Designing a minibinder against a Flavobacterium GIY-YIG domain protein

The target is a GIY-YIG domain-containing protein from Flavobacterium, possibly just one domain of the full protein.

Target sequence: MKFYYVYILRCFDGTFYTGITNNVEARLNQHNAGLNPESYTYTRRPVNLEYIQEFTDPAQAIAFEKKFKKWSKAKKEALIKNDFDAIQALAECRNASHSKYKP

The site spans strands (Tyr4 and Tyr17 to Thr21), helices (including Arg27, Pro58, Ile62, Glu65 and Lys66) and neighboring loops. All structures and binding outcomes here are computed, and none comes from an assay.

The starting binder has 92 residues: SPKELFEVFLDFRDQGEPDAYMEILADYLEEQAEKKAKKKGKKKKKGELKKEILELFEDFLSSIRKELGDKAKDYDDAFSEMRSDFLKALNQ

Co-folded model of the target and the binder:
């Protein structure tokens, strides 16, 4: 079974970056290693993983990332602070997808 | 829609991560190709599955070009980048 992740990085300047990947550890390392000078994160390193949501359907992951990228900073802050557990509970009641990230 | 998914690709490219989007798309099209093979009740060789994945990808690009109409020419470089990134993702 393949998993897909939508994630939020907090950059050194305090801004957020939203991305999608099938391998979060590898992608986070690429961001911090500066492998792509054209990346938003290149000049804003180091970056820290603040949020991750797991999907089993890549179309759902892409759709979520598209909507999530348009969220305000305040809304993203609220998501990070408030709740992996609340989002997980809703996902378990309604479908197989749910977020799994522990600090 | 195909155009909306293309706009997501452009956003990933502008953020310096076009390969991340193509990795996800390649995995998705592989799943579609595998489902199609199972419905036929045939085992497919690895090379035959890759051919079907590439056909699905080219169908996807064709749909984007149709939706863009005359504006598709403005994105020829982006389509070339998509194809290159997709082939890299498929061969990982």
């Amino acid at each position: 079974m393949k998993f897909y992740y939508v994630y939020i990085l907090r950059c050194f300047d305090g801004t957020f970056y939203t991305g999608i990947t099938n391998n979060v550890e590898a992608r986070l390392n690429q961001h911090n290693a500066g492998l792509n000078p054209e990346s938003y994160t290149y000049t804003r390193r180091p970056v820290n993983l603040e949020y991750i949501q797991e999907f089993t359907d890549p179309a759902q992951a892409i759709a979520f990332e598209k909507k999530f990228k348009k969220w305000s900073k305040a809304k993203k802050e609220a998501l990070i602070k408030n709740d992996f557990d609340a989002i997980q509970a809703l996902a378990e009641c309604r479908n197989a997808s749910h977020s799994k990230y522990k600090p | 829609s195909p155009k909306e998914l293309f706009e997501v690709f452009l956003d990933f490219r502008d953020q310096g991560e076009p390969d991340a989007y193509m990795e996800i798309l390649a995995d998705y099209l592989e799943e579609q190709a595998e489902k199609k093979a199972k419905k036929k009740g045939k085992k497919k060789k690895k090379g035959e599955l890759k051919k079907e994945i590439l056909e699905l990808f080219e169908d996807f690009l064709s749909s984007i070009r149709k939706e863009l109409g005359d504006k598709a020419k403005d994105y020829d470089d982006a389509f070339s980048e998509m194809r290159s990134d997709f082939l890299k993702a498929l061969n990982q």

This sequence has no reliable placement on the target. Each mutant is made from, and compared with, the best so far, called the working design. Swaps are always in the binder.

The first mutant, A20S/Y28A, changes helix 2, with no trustworthy earlier contacts to go by. It comes out ahead in the prediction and becomes the working design. Ser20 hydrogen-bonds to the backbone of target Ile20, and Ala28 rests against target Pro58. An added hydroxyl and reduced bulk may both help seat the helix.

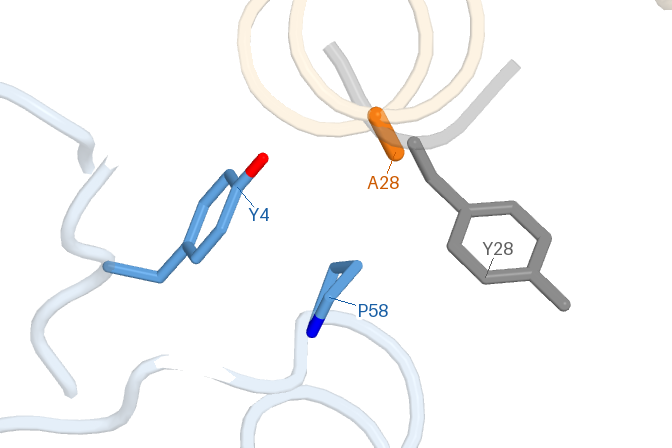
Y28A near target Tyr4 and Pro58, with the old side chain gray, the new one orange and target residues blue. These views use one predicted model apiece and draw its polar contacts as dashes; the description keeps to bonds found in a majority of the models.

E23K/I24L/A28V stays in helix 2. Glu23 hydrogen-bonds to target Thr21 and the Asn22 backbone and pairs with Arg27; Ile24 touches target Tyr4, Ile20, Thr21 and Asn22; Ala28 meets Pro58. The set is predicted to be strongly deleterious, with no dependable pose. Putting lysine near the target's arginine is one plausible cause.

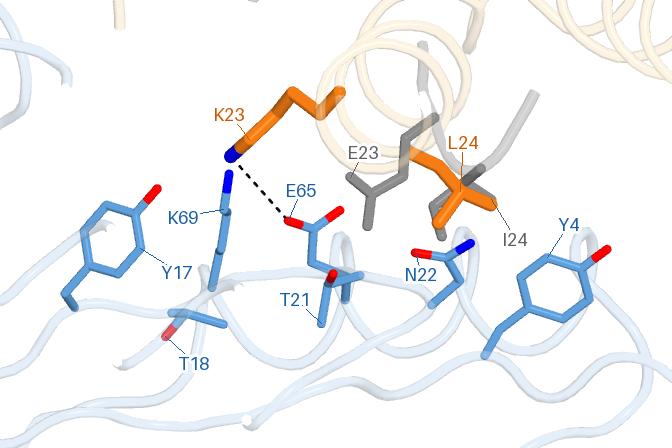
I24L and E23K near target Tyr4, Thr21 and Asn22.

In E17R/S20Y, the loop residue Glu17 starts out against target Tyr17, hydrogen-bonded to Ser39 and salt-bridged to Arg27, while Ser20 holds the target backbone. This mutant comes out far behind in the prediction and cannot be placed reliably. Arginine may repel Arg27, and tyrosine may not fit where serine does.

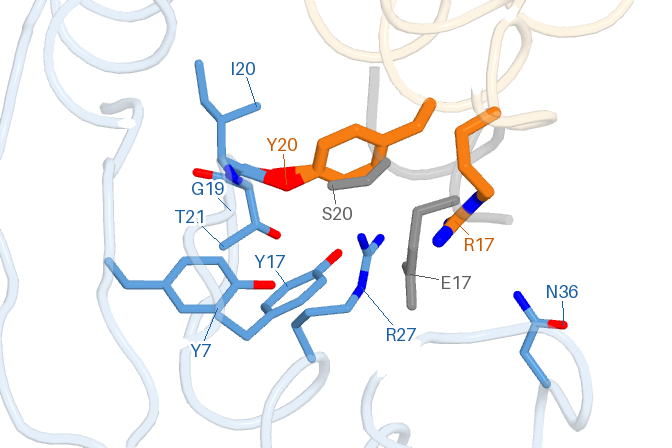
E17R and S20Y near target Tyr17, Ile20 and Arg27.

E4D/D19P/E30D alters Glu4, which grazes target Lys66 from helix 1, and Asp19 and Glu30, which pair with target Arg27 and Lys2 from helix 2. The predicted effect is severely deleterious, and the pose becomes uncertain. Proline removes a charge and could disturb the helix, while the aspartates have less reach.

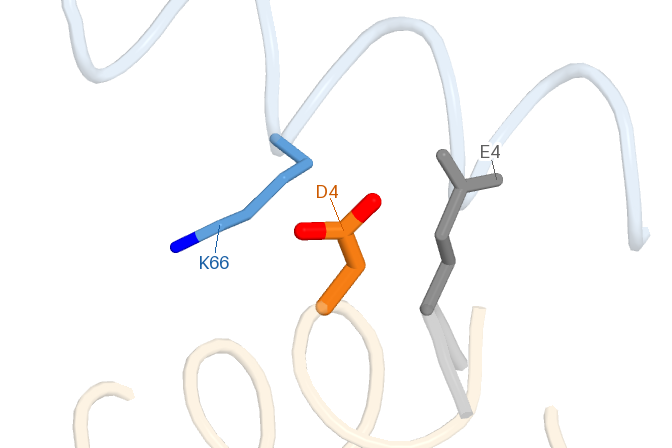
E4D beside target Lys66.

I24V trims a methyl group from the side chain lying against target Tyr4, Ile20, Thr21 and Asn22. It is predicted to be beneficial and joins the working design. Val24 gives up Asn22 but keeps the rest, suggesting that a smaller branched residue sits more comfortably against these strands.

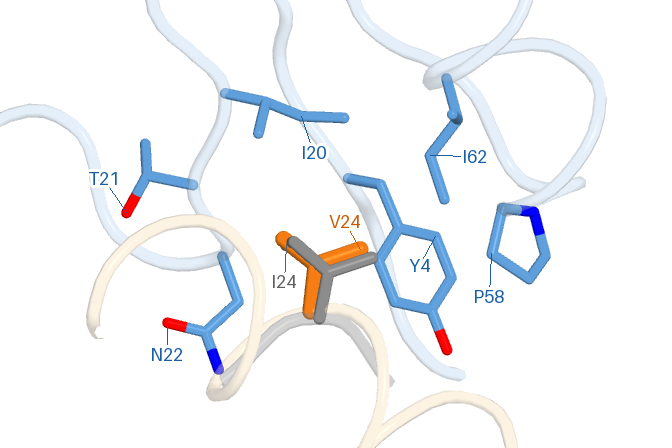
I24V among target Tyr4, Ile20, Thr21 and Asn22.

Y21M/A28W replaces the helix 2 residues touching target Ile62 and Pro58, respectively. In the prediction it comes out far behind. Trp28 still meets Pro58, but Met21 only brushes Ile62. Binder Glu17 loses its packing with target Ser39, and Glu23 its hydrogen bonds to Thr21 and Asn22. The bulky indole or the missing tyrosine ring may shift the helix.

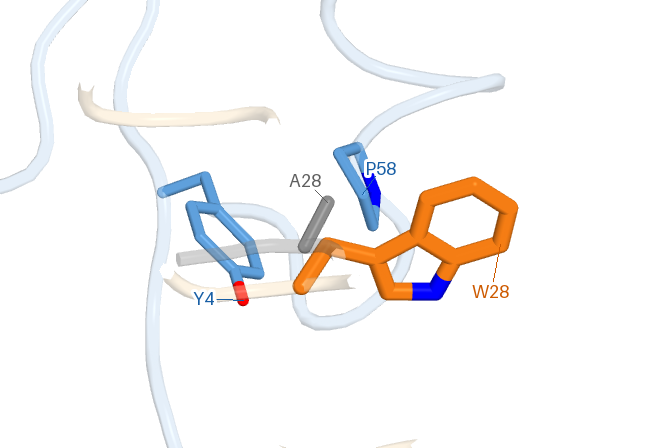
A28W beside target Tyr4 and Pro58.

F12Y adds a hydroxyl to the helix 1 ring that lies against target Gly19, Ile20 and Glu65. The swap is predicted to be deleterious. Tyr12 hydrogen-bonds to Glu65 and the Ile20 backbone but leaves Gly19; binder Asp27 reaches target Asn22, while Glu23 loses its hydrogen bonds there and at Thr21. The new bonds apparently do not make up for the disturbed fit.

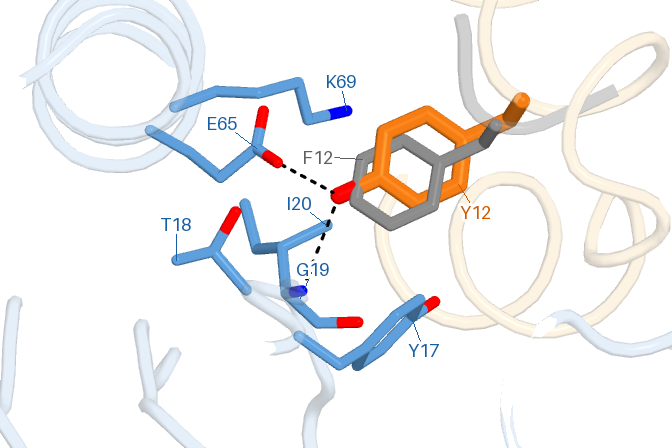
F12Y near target Gly19, Ile20 and Glu65.

V24Y puts a ring where valine contacts target Tyr4, Ile20 and Thr21. It falls far behind in the prediction, without a credible pose. Since even isoleucine fares worse than valine, the space is probably too tight.

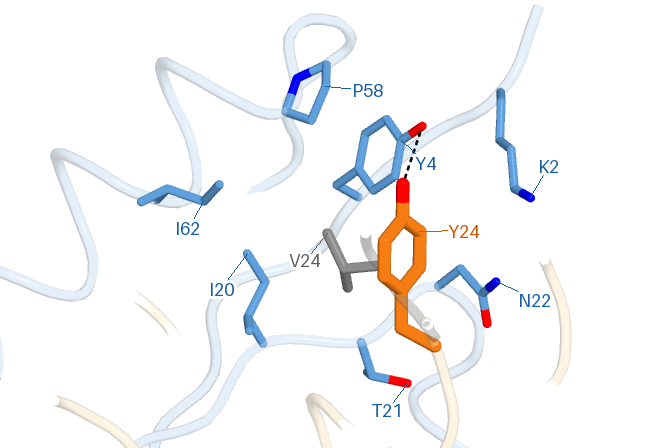
V24Y among target Tyr4, Ile20, Thr21 and Pro58.

L5R/V8F changes helix 1, where both old residues touch target Ile62 and Val8 also meets Lys66. The pair is predicted to be highly deleterious, leaving the binder's position unresolved. A positive charge near the target's lysines or crowding by the new ring could be responsible.

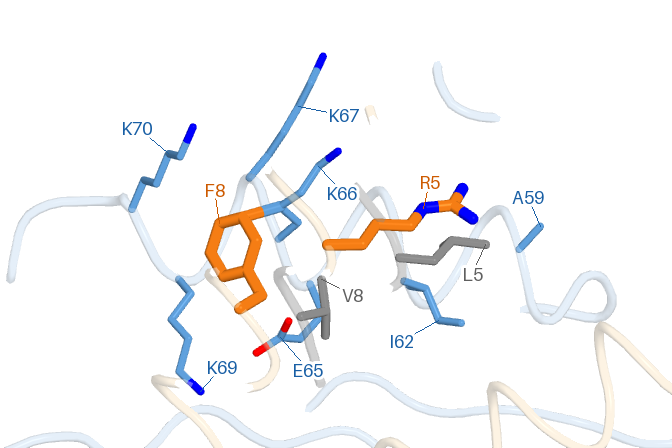
V8F and L5R near target Ile62, Glu65 and Lys66.

E17D/E23F takes on two glutamates that pair with target Arg27. Glu17 also engages target Tyr17 and Ser39, and Glu23 engages Thr21 and Asn22. The mutant lands far behind in the prediction and has no settled placement. Aspartate may fall short of its partners, and phenylalanine cannot replace the polar bonds.

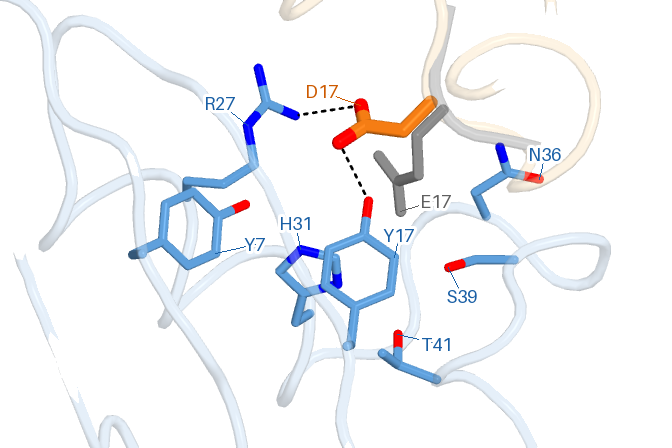
E17D near target Tyr17, Arg27 and Ser39.

L5F/F12L exchanges two helix 1 side chains: the leucine on target Ile62 and the phenylalanine on Gly19, Ile20 and Glu65. This is predicted to be strongly deleterious, and no reliable complex emerges. The composition is unchanged, so where the ring sits seems to matter.

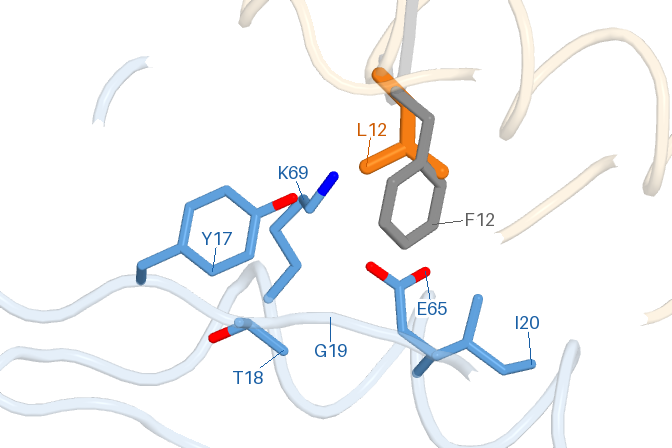
F12L, from the double mutant, near target Gly19, Ile20 and Glu65.

F12L alone tests the same contact with target Gly19, Ile20 and Glu65. It comes out far behind in the prediction, again without a trustworthy pose, so this swap could account for the previous result. Glycine leaves the target strand exposed, and a flat ring probably covers it better than leucine can.

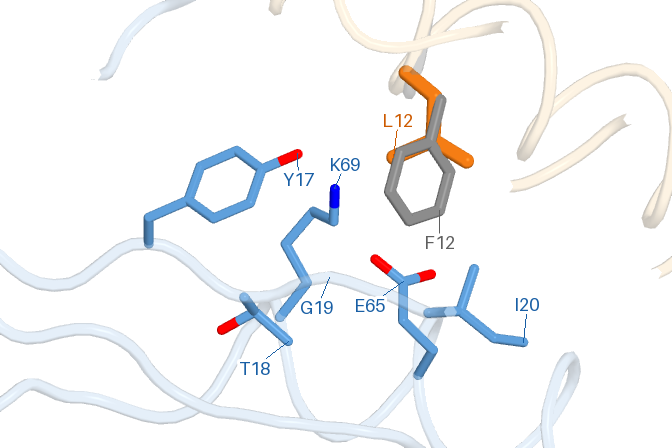
The single swap F12L near target Gly19, Ile20 and Glu65.

L5I/F12M revisits the residues facing target Ile62 and the Gly19 patch. The prediction is sharply deleterious. Ile5 keeps Ile62, but Met12 only skims target Tyr17, Glu65 and Lys69, and binder Glu23 loses Thr21 and Asn22. The missing ring is the likelier cause.

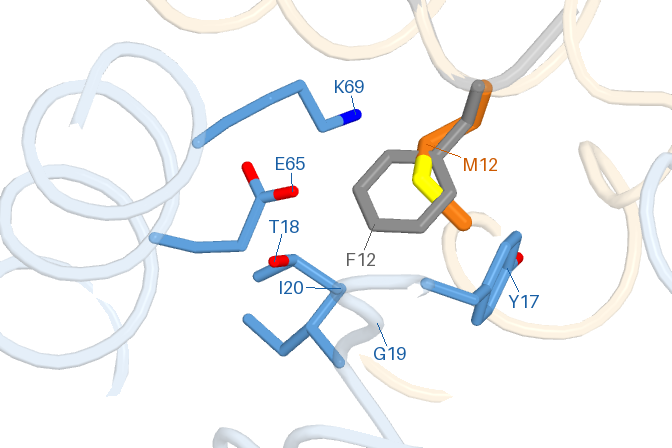
F12M near target Tyr17, Gly19, Glu65 and Lys69.

E7D/E23L/V24A alters Glu7, salt-bridged to target Lys66; Glu23, bonded to target Thr21, Asn22 and Arg27; and Val24, against target Tyr4, Ile20 and Thr21. It comes out far behind in the prediction, with its placement in doubt. Leucine cannot make the polar bonds and alanine may leave a gap, but the effects cannot be separated.

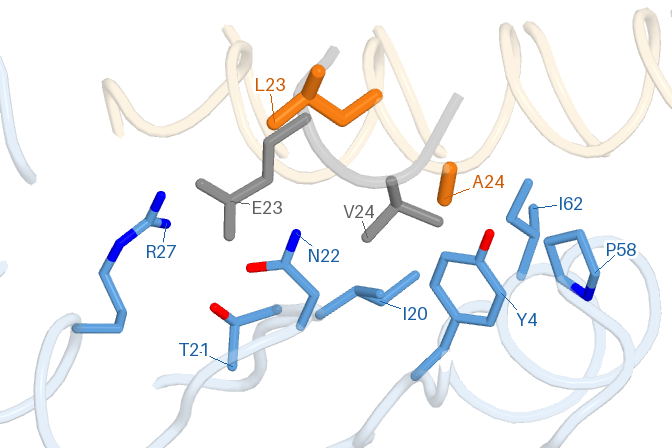
V24A and E23L near target Tyr4, Thr21, Asn22 and Arg27.

F12Y/V24M/E31I changes both hydrophobic residues flanking target Ile20, along with Glu31 in helix 2, which touches target Lys2 and hydrogen-bonds to Tyr4. The combination is predicted to be very deleterious and yields no convincing pose. F12Y is already unfavorable alone, and methionine may crowd position 24.

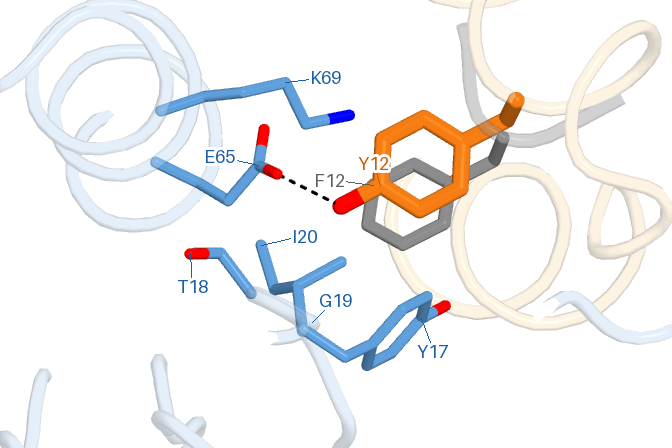
F12Y, from the triple mutant, near target Gly19, Ile20 and Glu65.

E17A/D19A removes the acid that engages target Tyr17, Arg27 and Ser39, plus another that now only grazes Arg27. The prediction puts it far behind. Ala17 barely reaches Tyr17, and Ala19 has no lasting partner. Binder Tyr21 gains target Ile20 and Val24 gains Pro58 and Ile62, but Glu23 loses Thr21 and Asn22. The extra packing seems insufficient to replace the polar network.

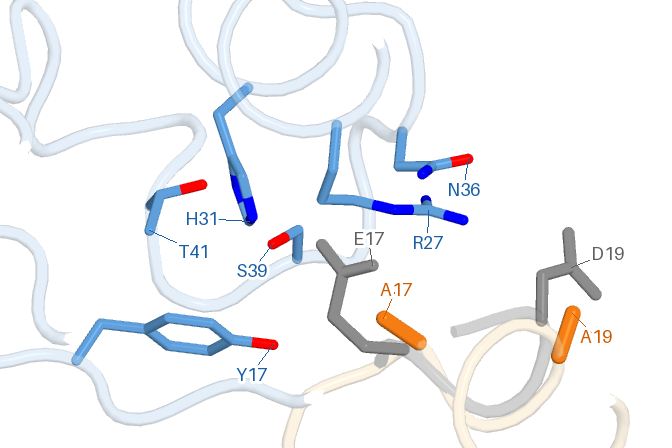
E17A and D19A near target Tyr17, Arg27 and Ser39.

V8Q/E31F/K45S replaces Val8, against target Ile62 and Lys66; Glu31, at target Lys2 and Tyr4; and Lys45, a loop residue with no persistent target contact. This mutant comes out far ahead in the prediction and becomes the working design. Gln8 hydrogen-bonds to target Glu65 and the Ile62 backbone while still touching Lys66. Phe31 lies against Pro58, and Ser45 stays off the interface. Binder Tyr21 gains target Ile20, and Val24 gains Pro58 and Ile62. Lost are the packing of binder Leu5 with Ile62 and of Glu17 with Ser39, and the Glu7 salt bridge to Lys66. Glutamine's bonds and the ring on proline are plausible contributors, though no swap is isolated.

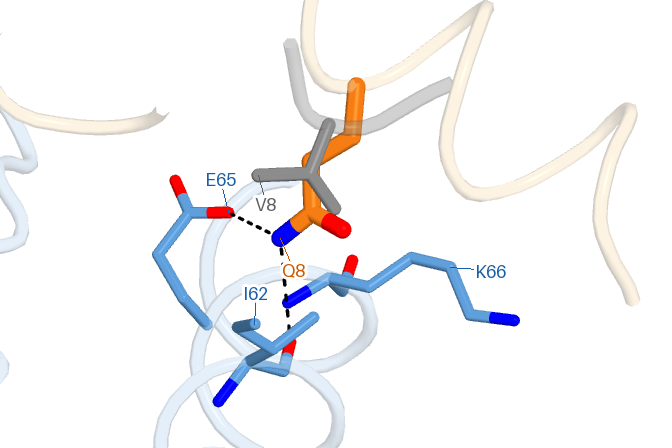
V8Q beside target Ile62, Glu65 and Lys66.

The best design overall carries V8Q/A20S/I24V/Y28A/E31F/K45S. It comes out far ahead of the start in the prediction, with a confidently modelled interface.

Final sequence: SPKELFEQFLDFRDQGEPDSYMEVLADALEFQAEKKAKKKGKKKSKGELKKEILELFEDFLSSIRKELGDKAKDYDDAFSEMRSDFLKALNQ

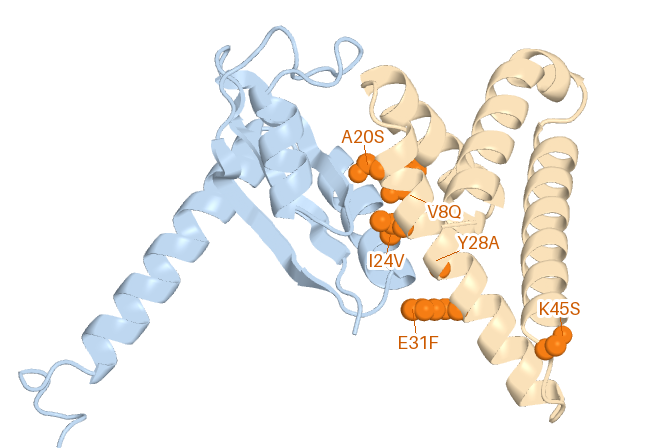
The final complex, with the target pale blue, the binder pale orange and side chains that differ from the start as orange spheres.

The predictions favor a closely fitted hydrophobic center: phenylalanine at binder position 12 over target Gly19 and Ile20, and valine at 24 among target Tyr4, Ile20, Pro58 and Ile62. Both preferences are supported by single swaps. In the final model, binder Tyr21 and Leu25 also cover target Ile62, while Ala28 and Phe31 meet Pro58.

Around that center, the predictions favor polar and acidic side chains, though this evidence comes from combined swaps and the final model. Binder Gln8 and Ser20 hydrogen-bond to the target backbone, Glu17 and Asp19 pair with target Arg27, and Glu4, Asp11 and Asp27 pair with target Lys66, Lys69 and Lys2, respectively. They argue against replacing Phe12, even with tyrosine, against bulk at position 24 and, less directly, against removing or reversing the negative charge facing the target's Arg27.